Fitting an antibody to a Prasinovirus STAS domain

The surface this antibody Fv covers is mostly beta strands, bordered by loops and a stretch of helix. It belongs to a STAS domain-containing protein from an unclassified Prasinovirus, and it mixes hydrophobic side chains with charged ones. All structures and binding effects here are computed predictions, not experimental measurements.

Target: MHIVPIRINVTDDTSPSDIDRYFTESWKRCGRNKINFVFDIRECRNISLGRLLGMRSVLNKHRANSREHIDHSTIVVANNTTKNILRMGLAIIRTERPVKVIKV

Starting design: VH: QVQLVQSGAEVKKPGSSVKVSCKASGYTFTKYYISWVRQAPGQGLEWMGRINPKSGFTNYAQKFQGRVTITADKSTSTAYMELSSLRSEDTAVYYCARGGPNSGYGIILFYWGQGTTVTVSS VL: QSVLTQPPSASGTPGQRVTISCSGSSSKIGDYIMNWYQQLPGTAPKLLIYDFNKRPRGVPDRFSGSKSGTSASLAISGLQSEDEADYYCAAADGILNIEVFGGGIKLTVL

Predicted structure:
């Protein structure tokens, strides 16, 4: 079994349907392998708890594949405020696999 | 057809600055990152940084942080790389390169400009 | 630390298969997005292989990429005289959002 690194760049224009497409494409690319996702959100200016919770429906759609194919995910942020918002939201959403949030 | 056309060769003195342009055509300029890569004579490739033309967000290699400025003009579909405090070791061919989509594999360099020779001599 | 090491040169004869290697200084080379670029003499580099084994449109299937443990490999089967060029591996670090090139390898077709 092999780890496939997949980087997703998230901007203020990234919609729930974009995220749905990125997940769907990722499951096809990894085949039987595990994925290490990197979600880079350093370009986002409008990160909020509400926006993160607005992704729930897409995340729920992909829970089975996430459990099967994700090893872990890393979210890369530009500042501590965004880091704290994400940690709060992830405690609510309760992802299938480990997610860490790092400031670079 | 994707094209990246760069400005002409430059001869500069140590301590000065150079600004190289990269005019893009054949695609939607704001949808793709532009990276800058240089190559000193007889040497390998060295990645300098990139810009998201839609947001203006930049990311620079540590070696060039503080000396390089990458900008983009959406109205002219042109990216720029400015390198300051030039030294003789900055003599190189400078390339712009277009990545994949901004929200995807933007760090992979799919299309390259023709290169701009910058010579730094006293 | 993402230092990529390539042998300085390699050679082959037309029709042969040549494998060019690229080694990282880190045991985590498998965690990077690995790309290969070809640079013909006097020209700009050209993307040859991305995401370790994918070919862009227009790149012949005699070029193939793979990765294993601490290294990535580019294989060229059916070697042709026009394959004489410099070849660079590159590692794309998704967390730092940077790309690092290897030192390059000059391929000579005898």
């Amino acid at each position: 079994m092999h780890i496939v690194p997949i980087r997703i760049n998230v901007t203020d224009d990234t919609s729930p349907s974009d995220i749905d497409r990125y997940f769907t494409e990722s499951w096809k690319r990894c085949g039987r392998n595990k994925i290490n996702f990197v979600f880079d959100i350093r370009e986002c200016r409008n990160i909020s708890l509400g926006r993160l919770l607005g992704m729930r429906s897409v995340l729920n759609k992909h829970r089975a594949n996430s459990r099967e194919h994700i090893d872990h995910s890393t979210i890369v942020v530009a500042n501590n405020t965004t880091k704290n918002i994400l940690r709060m939201g992830l405690a609510i959403i309760r992802t299938e696999r480990p997610v860490k949030v790092i400031k670079v | 057809q994707v094209q990246l056309v760069q400005s002409g060769a430059e001869v500069k003195k140590p301590g000065s600055s150079v600004k190289v342009s990269c005019k893009a055509s054949g695609y939607t300029f704001t949808k793709y990152y532009i990276s800058w890569v240089r190559q000193a004579p007889g040497q390998g490739l060295e990645w300098m940084g990139r810009i998201n033309p839609k947001s203006g967000f930049t990311n620079y290699a540590q070696k060039f942080q503080g000396r390089v400025t990458i900008t983009a003009d959406k109205s002219t579909s042109t990216a720029y790389m400015e390198l300051s405090s030039l030294r003789s070791e900055d003599t190189a061919v400078y390339y712009c390169a277009r990545g994949g989509p901004n929200s995807g594999y933007g760090i992979i360099l799919f299309y390259w400009g023709q290169g701009t020779t910058v010579t730094v001599s006293s | 630390q993402s230092v990529l090491t390539q042998p300085p040169s390699a050679s082959g004869t037309p029709g042969q298969r040549v494998t060019i290697s690229c080694s990282g200084s880190s045991s985590k080379i498998g965690d990077y997005i690995m790309n290969w670029y070809q640079q013909l003499p006097g020209t700009a580099p050209k993307l040859l292989i991305y995401d370790f084994n994918k070919r862009p449109r227009g790149v012949p299937d005699r070029f193939s990429g793979s990765k294993s443990g601490t290294s990535a490999s580019l294989a060229i089967s059916g070697l042709q005289s026009e394959d004489e060029a410099d070849y660079y591996c590159a590692a794309a670090d998704g967390i730092l959002n940077i790309e690092v090139f290897g030192g390059g390898i000059k391929l000579t077709v005898l």

Numbering is sequential along each chain. Binder residues are marked VH or VL, and unmarked residues are the target's.

At the start, VH Tyr33, Asn52, Ser55 and Phe57 surround the target's Glu43. VH CDR3 reaches Tyr22 and Arg29 on the helix, while VL CDR3 meets Arg7, Val38 and Ile102 on the strands. Each mutant is built on and compared with the baseline, the best design so far.

1. What's the verdict on VH N52H + VL G94W? Prediction: unfavourable, with far weaker binding. In the baseline, VH Asn52 rests against Glu43 and hydrogen-bonds to it, and VL Gly94 makes a backbone hydrogen bond with Arg7. Both substitutions add bulk, but the mutant cannot be placed reliably on the target, so its contacts offer no explanation.

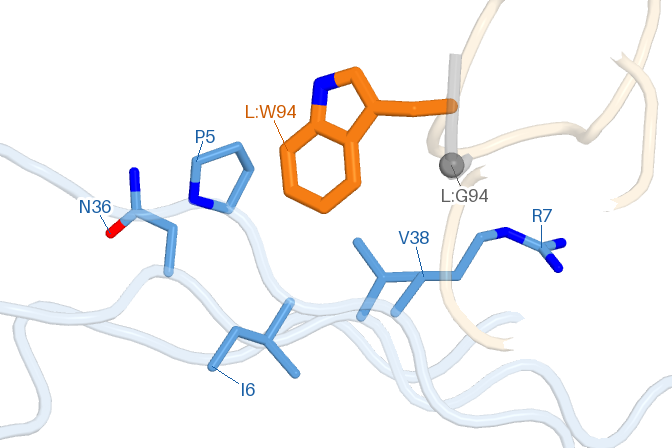
VL G94W near the target's Pro5, Arg7 and Val38, with the old side chain gray, the new one orange and target residues blue. These views use one predicted model apiece and draw its polar contacts as dashes; a bond that most other predictions lack is treated as absent in the text.

2. Would VH N52D + VL G94R change how the antibody binds? Prediction: yes, it binds far more weakly. The same contacts with Glu43 and Arg7 are at stake, and again no dependable pose emerges. Aspartate beside glutamate and arginine beside arginine could each cause repulsion, though neither is tested alone.

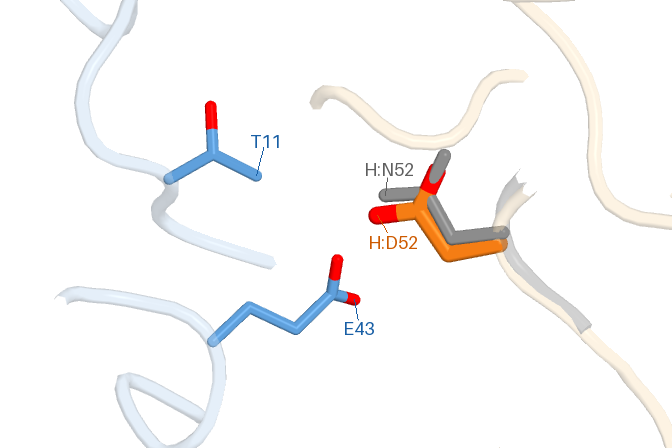
VH N52D laid onto the earlier design's pose, beside the target's Thr11 and Glu43.

3. Is VH Y32H + VH S103P favourable or unfavourable? Prediction: favourable. VH Ser103's hydrogen bond to Tyr22 gives way to proline packing against that residue, while VH position 32 has no consistent contact before or after. VH Tyr33 shifts a hydrogen bond from Glu43 to Arg7 and settles against Asn9, VL Ile33 meets Pro5, and VH Asn102 loses its backbone bond with Asn9. The gain may come from this wider rearrangement. Both substitutions join the baseline.

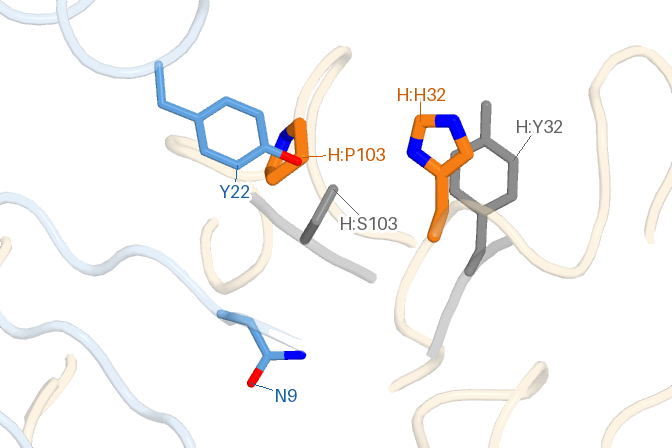
VH S103P + VH Y32H, with the target's Asn9 and Tyr22.

4. What's the verdict on VH S55D + VL K54Y? Prediction: unfavourable, with much weaker binding. VH Ser55 hydrogen-bonds to Glu43 in the baseline, whereas VL Lys54 only grazes Arg29. The mutant's placement is uncertain, but turning a partner of Glu43 into another acid is a plausible cause.

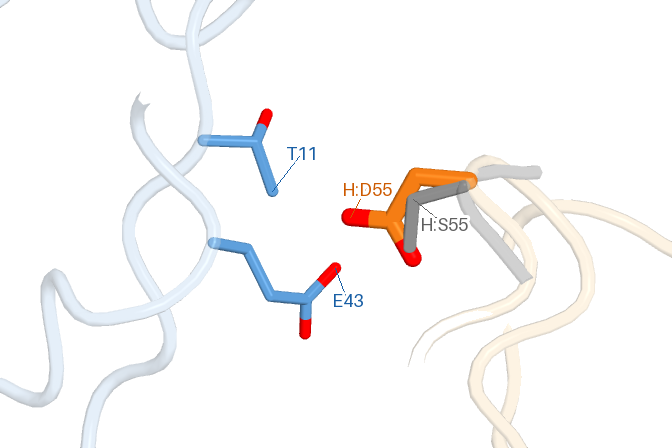
VH S55D laid onto the earlier design's pose, beside the target's Thr11 and Glu43.

5. Would VH Y33Q + VH N52K bind any differently from the baseline? Prediction: yes, far more weakly. The pair replaces the tyrosine bonded to Arg7 and Asn9 and the asparagine bonded to Glu43. Lysine might seem a natural match for glutamate, but its length may not suit the site. With no trustworthy pose, the cause stays open.

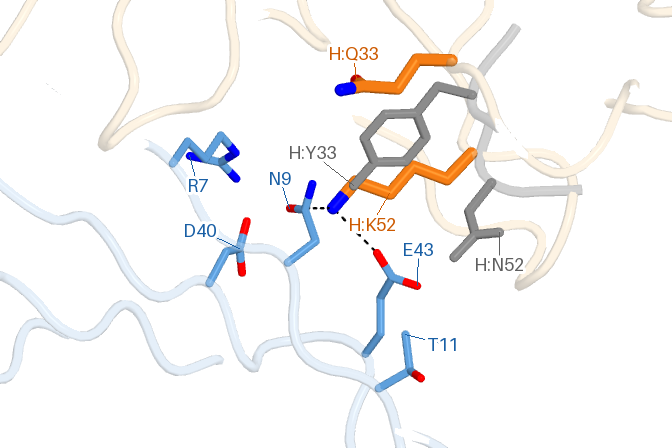
VH N52K + VH Y33Q among the target's Arg7, Asn9 and Glu43.

6. Does VH F57E + VL G30E help or hurt binding? Prediction: it hurts greatly. VH Phe57 lies against Arg42 and Glu43, and VL Gly30 brushes Ile3 and Pro5. The new contacts cannot be assigned, but losing an aromatic surface while adding negative charge near Glu43 could be costly.

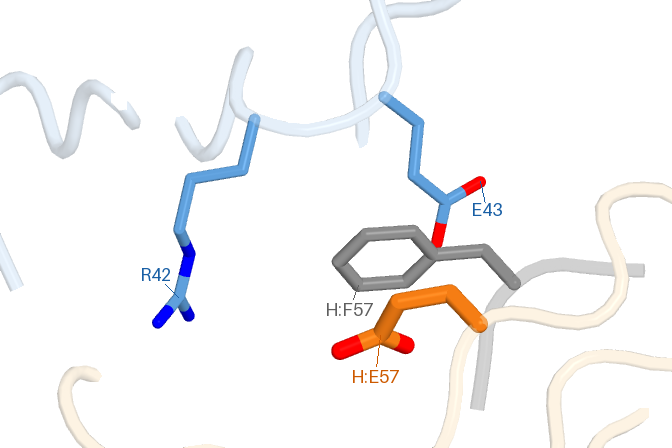
VH F57E beside the target's Arg42 and Glu43.

7. What's the verdict on VH Y105E + VL G94W? Prediction: strongly unfavourable. VH Tyr105 leans on Arg29, and glutamate keeps no stable contact there despite its complementary charge. VL Trp94 lies against Arg7 but lacks glycine's backbone bond. Arg7 also loses contacts with VH Tyr33, which bonds to Glu43 instead, and with VH Ile107. Either substitution could be responsible.

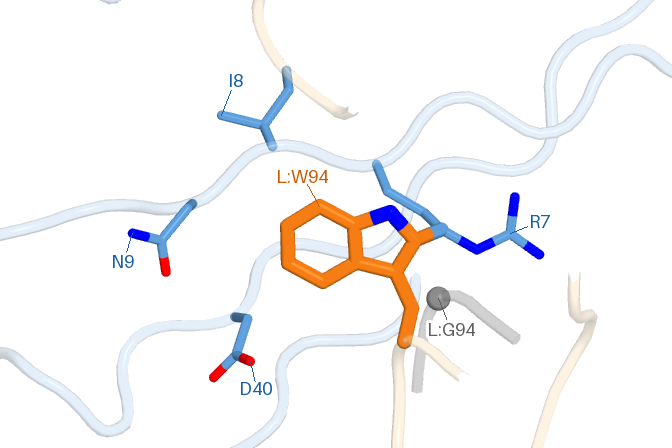
VL G94W with the target's Arg7, Ile8, Asn9 and Asp40.

8. Would VH Y33W + VL G94F change how the antibody binds? Prediction: yes, it binds more strongly. VL Phe94 keeps the backbone bond with Arg7 and adds packing across Pro5, Ile6, Arg7 and Val38. VH Trp33 stays against Asn9 but gives up tyrosine's hydrogen bonds. Covering a largely hydrophobic strand surface is a likely benefit, although the two effects cannot be separated. Both substitutions are carried forward.

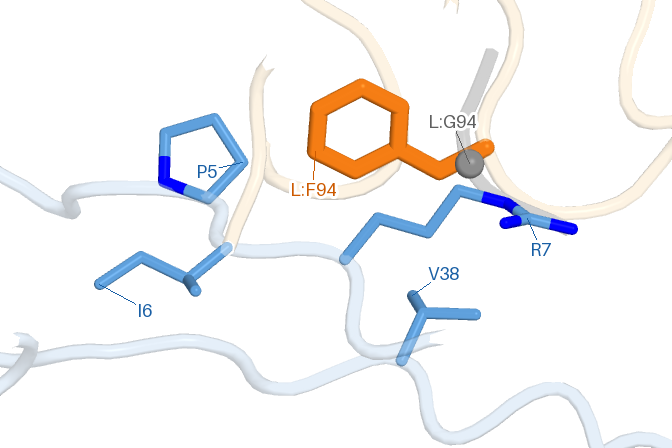
VL G94F with the target's Pro5, Ile6, Arg7 and Val38.

9. Is VL F94L + VL L96I favourable or unfavourable? Prediction: unfavourable. VL Leu94 retains most of phenylalanine's contacts but no longer reaches Ile6. VL position 96 stays peripheral, skimming Arg42 and now Val104. Reduced coverage of the strand may matter, as may the branching of isoleucine close to the loop's backbone.

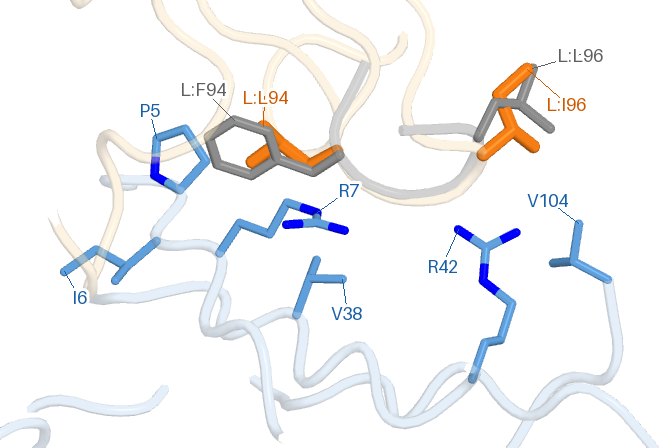
VL F94L + VL L96I near the target's Pro5, Ile6, Arg7, Val38, Arg42 and Val104.

10. What's the verdict on VL Y32F + VL L96N? Prediction: neutral, with binding about the same. Either ring at VL position 32 only grazes Pro5, and VL Asn96 adds just a faint touch on Val104 to leucine's on Arg42. Such marginal positions probably have little to gain or lose. The baseline stays.

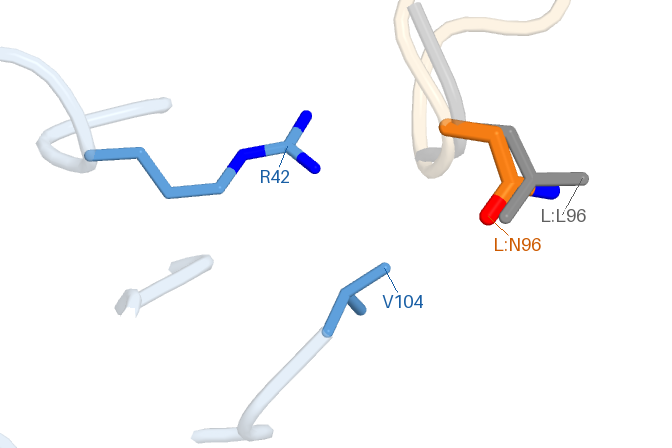
VL L96N beside the target's Arg42 and Val104.

11. Would VH P103E + VL I95N bind any differently from the baseline? Prediction: yes, far more weakly. VL Ile95 nestles against Val38, Thr74 and Ile102, whereas asparagine keeps only the backbone bond with Arg42. VH Glu103 still meets Tyr22 but loses proline's contacts with Glu25 and Arg29. VH Trp33's packing on Asn9 and VH Gly104's backbone bond with Arg7 also disappear. A polar residue on the hydrophobic patch probably explains part of the drop.

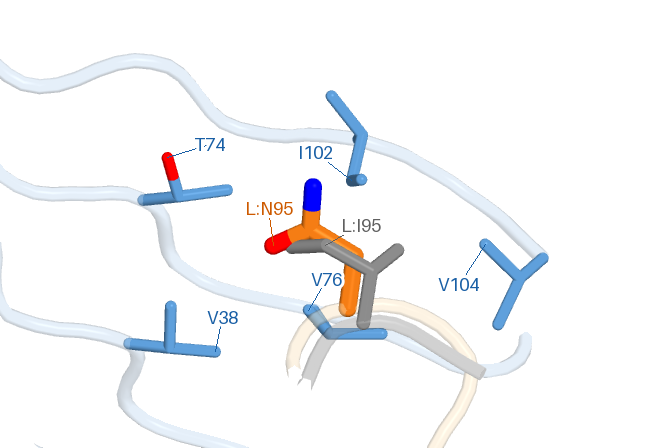
VL I95N with the target's Val38, Thr74, Val76 and Ile102.

12. Does VH K54R + VH Y105V help or hurt binding? Prediction: it hurts greatly. Arginine preserves VH Lys54's salt bridge with Asp13, but valine hardly reaches Arg29, where tyrosine rests in the baseline. VH Pro103 also slips off Glu25. Together with mutant 7, this suggests that Arg29 needs a broad ring against it, though neither mutant isolates that change.

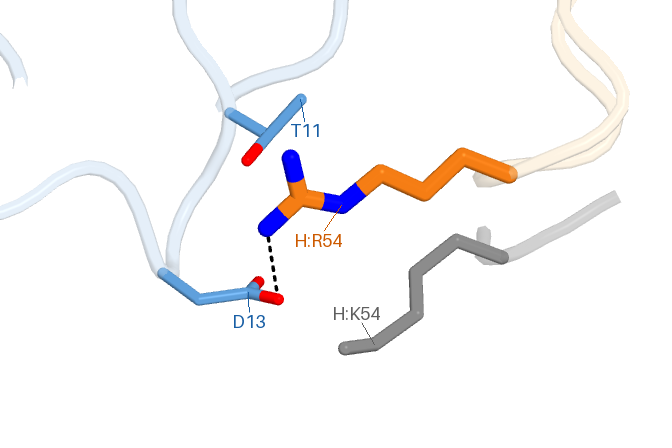
VH K54R beside the target's Thr11 and Asp13.

13. What's the verdict on VH F57Y + VL F94L? Prediction: neutral, with binding essentially unchanged. VH Tyr57 covers Arg42 and Glu43 as phenylalanine does, and VL Leu94 again misses Ile6. Either leucine costs little by itself or tyrosine compensates; the contacts do not say which. Neither substitution is kept.

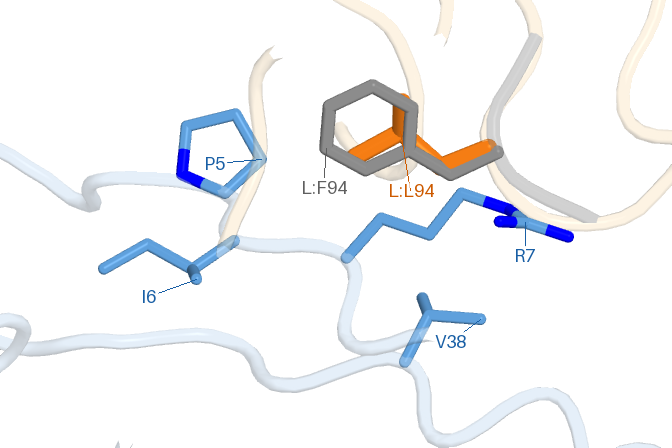
VL F94L with the target's Pro5, Ile6, Arg7 and Val38.

14. Would VL F94W change how the antibody binds? Prediction: yes, it binds far more weakly. Tryptophan touches the same residues as phenylalanine, but neighbouring VL Ile95 loses Val38, Thr74 and its backbone bond with Arg42. New contacts, from VL Ile95 to Arg7 and from VH Pro103 to Ile6, do not make up the difference. The larger ring appears to dislodge its neighbour from the hydrophobic patch.

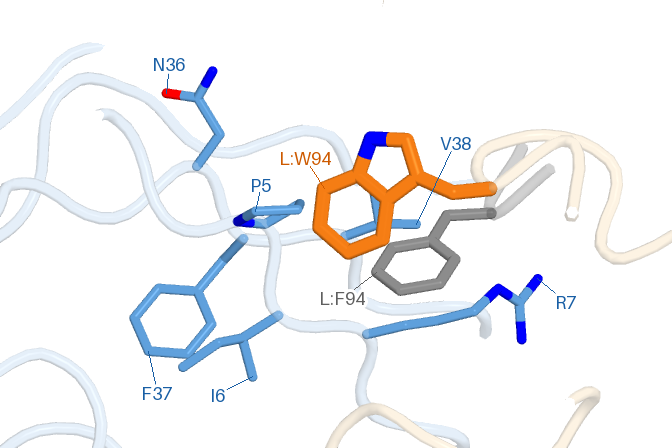
VL F94W among the target's Pro5, Ile6, Arg7, Asn36, Phe37 and Val38.

15. Is VH P103N favourable or unfavourable? Prediction: favourable. Asparagine stays against Tyr22 while giving up proline's packing on Glu25 and backbone bond with Arg29. In return, Arg29 gains a hydrogen bond from VH Tyr105 and a salt bridge with VL Asp51, and VL Ile95 extends to Val76. A small, neutral residue with a freer backbone may let the surrounding loops seat better. The substitution is kept.

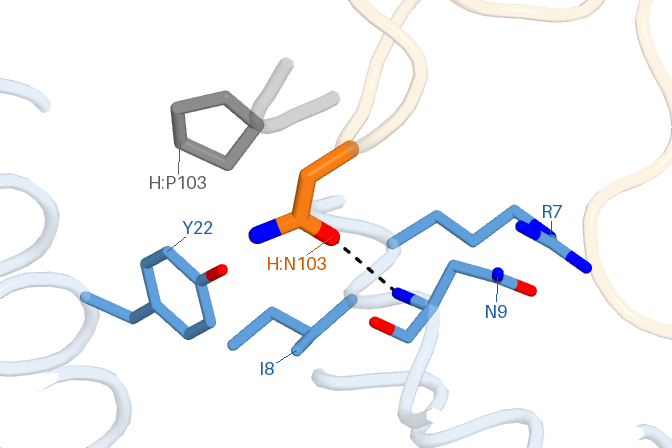
VH P103N, with the old binder laid onto the new pose, near the target's Arg7, Ile8, Asn9 and Tyr22.

Mutant 15 is the best design overall. It carries VH Y32H + VH Y33W + VH S103N + VL G94F relative to the start and is predicted to bind far better.

Final design: VH: QVQLVQSGAEVKKPGSSVKVSCKASGYTFTKHWISWVRQAPGQGLEWMGRINPKSGFTNYAQKFQGRVTITADKSTSTAYMELSSLRSEDTAVYYCARGGPNNGYGIILFYWGQGTTVTVSS VL: QSVLTQPPSASGTPGQRVTISCSGSSSKIGDYIMNWYQQLPGTAPKLLIYDFNKRPRGVPDRFSGSKSGTSASLAISGLQSEDEADYYCAAADFILNIEVFGGGIKLTVL

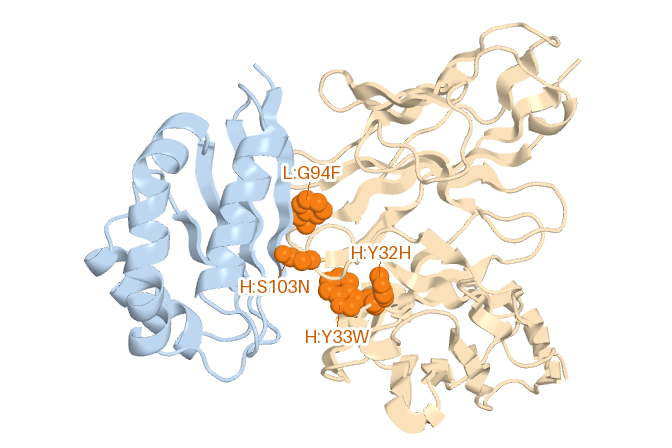
The whole final complex, with the target pale blue, the binder pale orange and side chains that differ from the start as orange spheres.

On the strands, the predictions favour hydrophobic side chains of the proper size: VL Phe94 across Pro5, Ile6, Arg7 and Val38, and VL Ile95 against Val38, Thr74, Val76 and Ile102. Nearby, VH Trp33 covers Asn9, while VL Asn97 and the backbone of VH Gly104 hydrogen-bond to Arg7. On the helix, they favour VH Asn103 at Tyr22, with VH Tyr105 and VL Asp51 sharing Arg29. In the loops, they favour the small, neutral hydrogen-bonding residues VH Asn52 and VH Ser55 at Glu43, an aromatic ring at VH 57, and a positive charge at VH 54 facing Asp13.

The predictions argue most directly against tryptophan at VL 94. On the evidence of paired substitutions, they also discourage acids near Glu43, bulkier residues at VH 52, a polar side chain at VL 95 and removal of the ring at VH 105.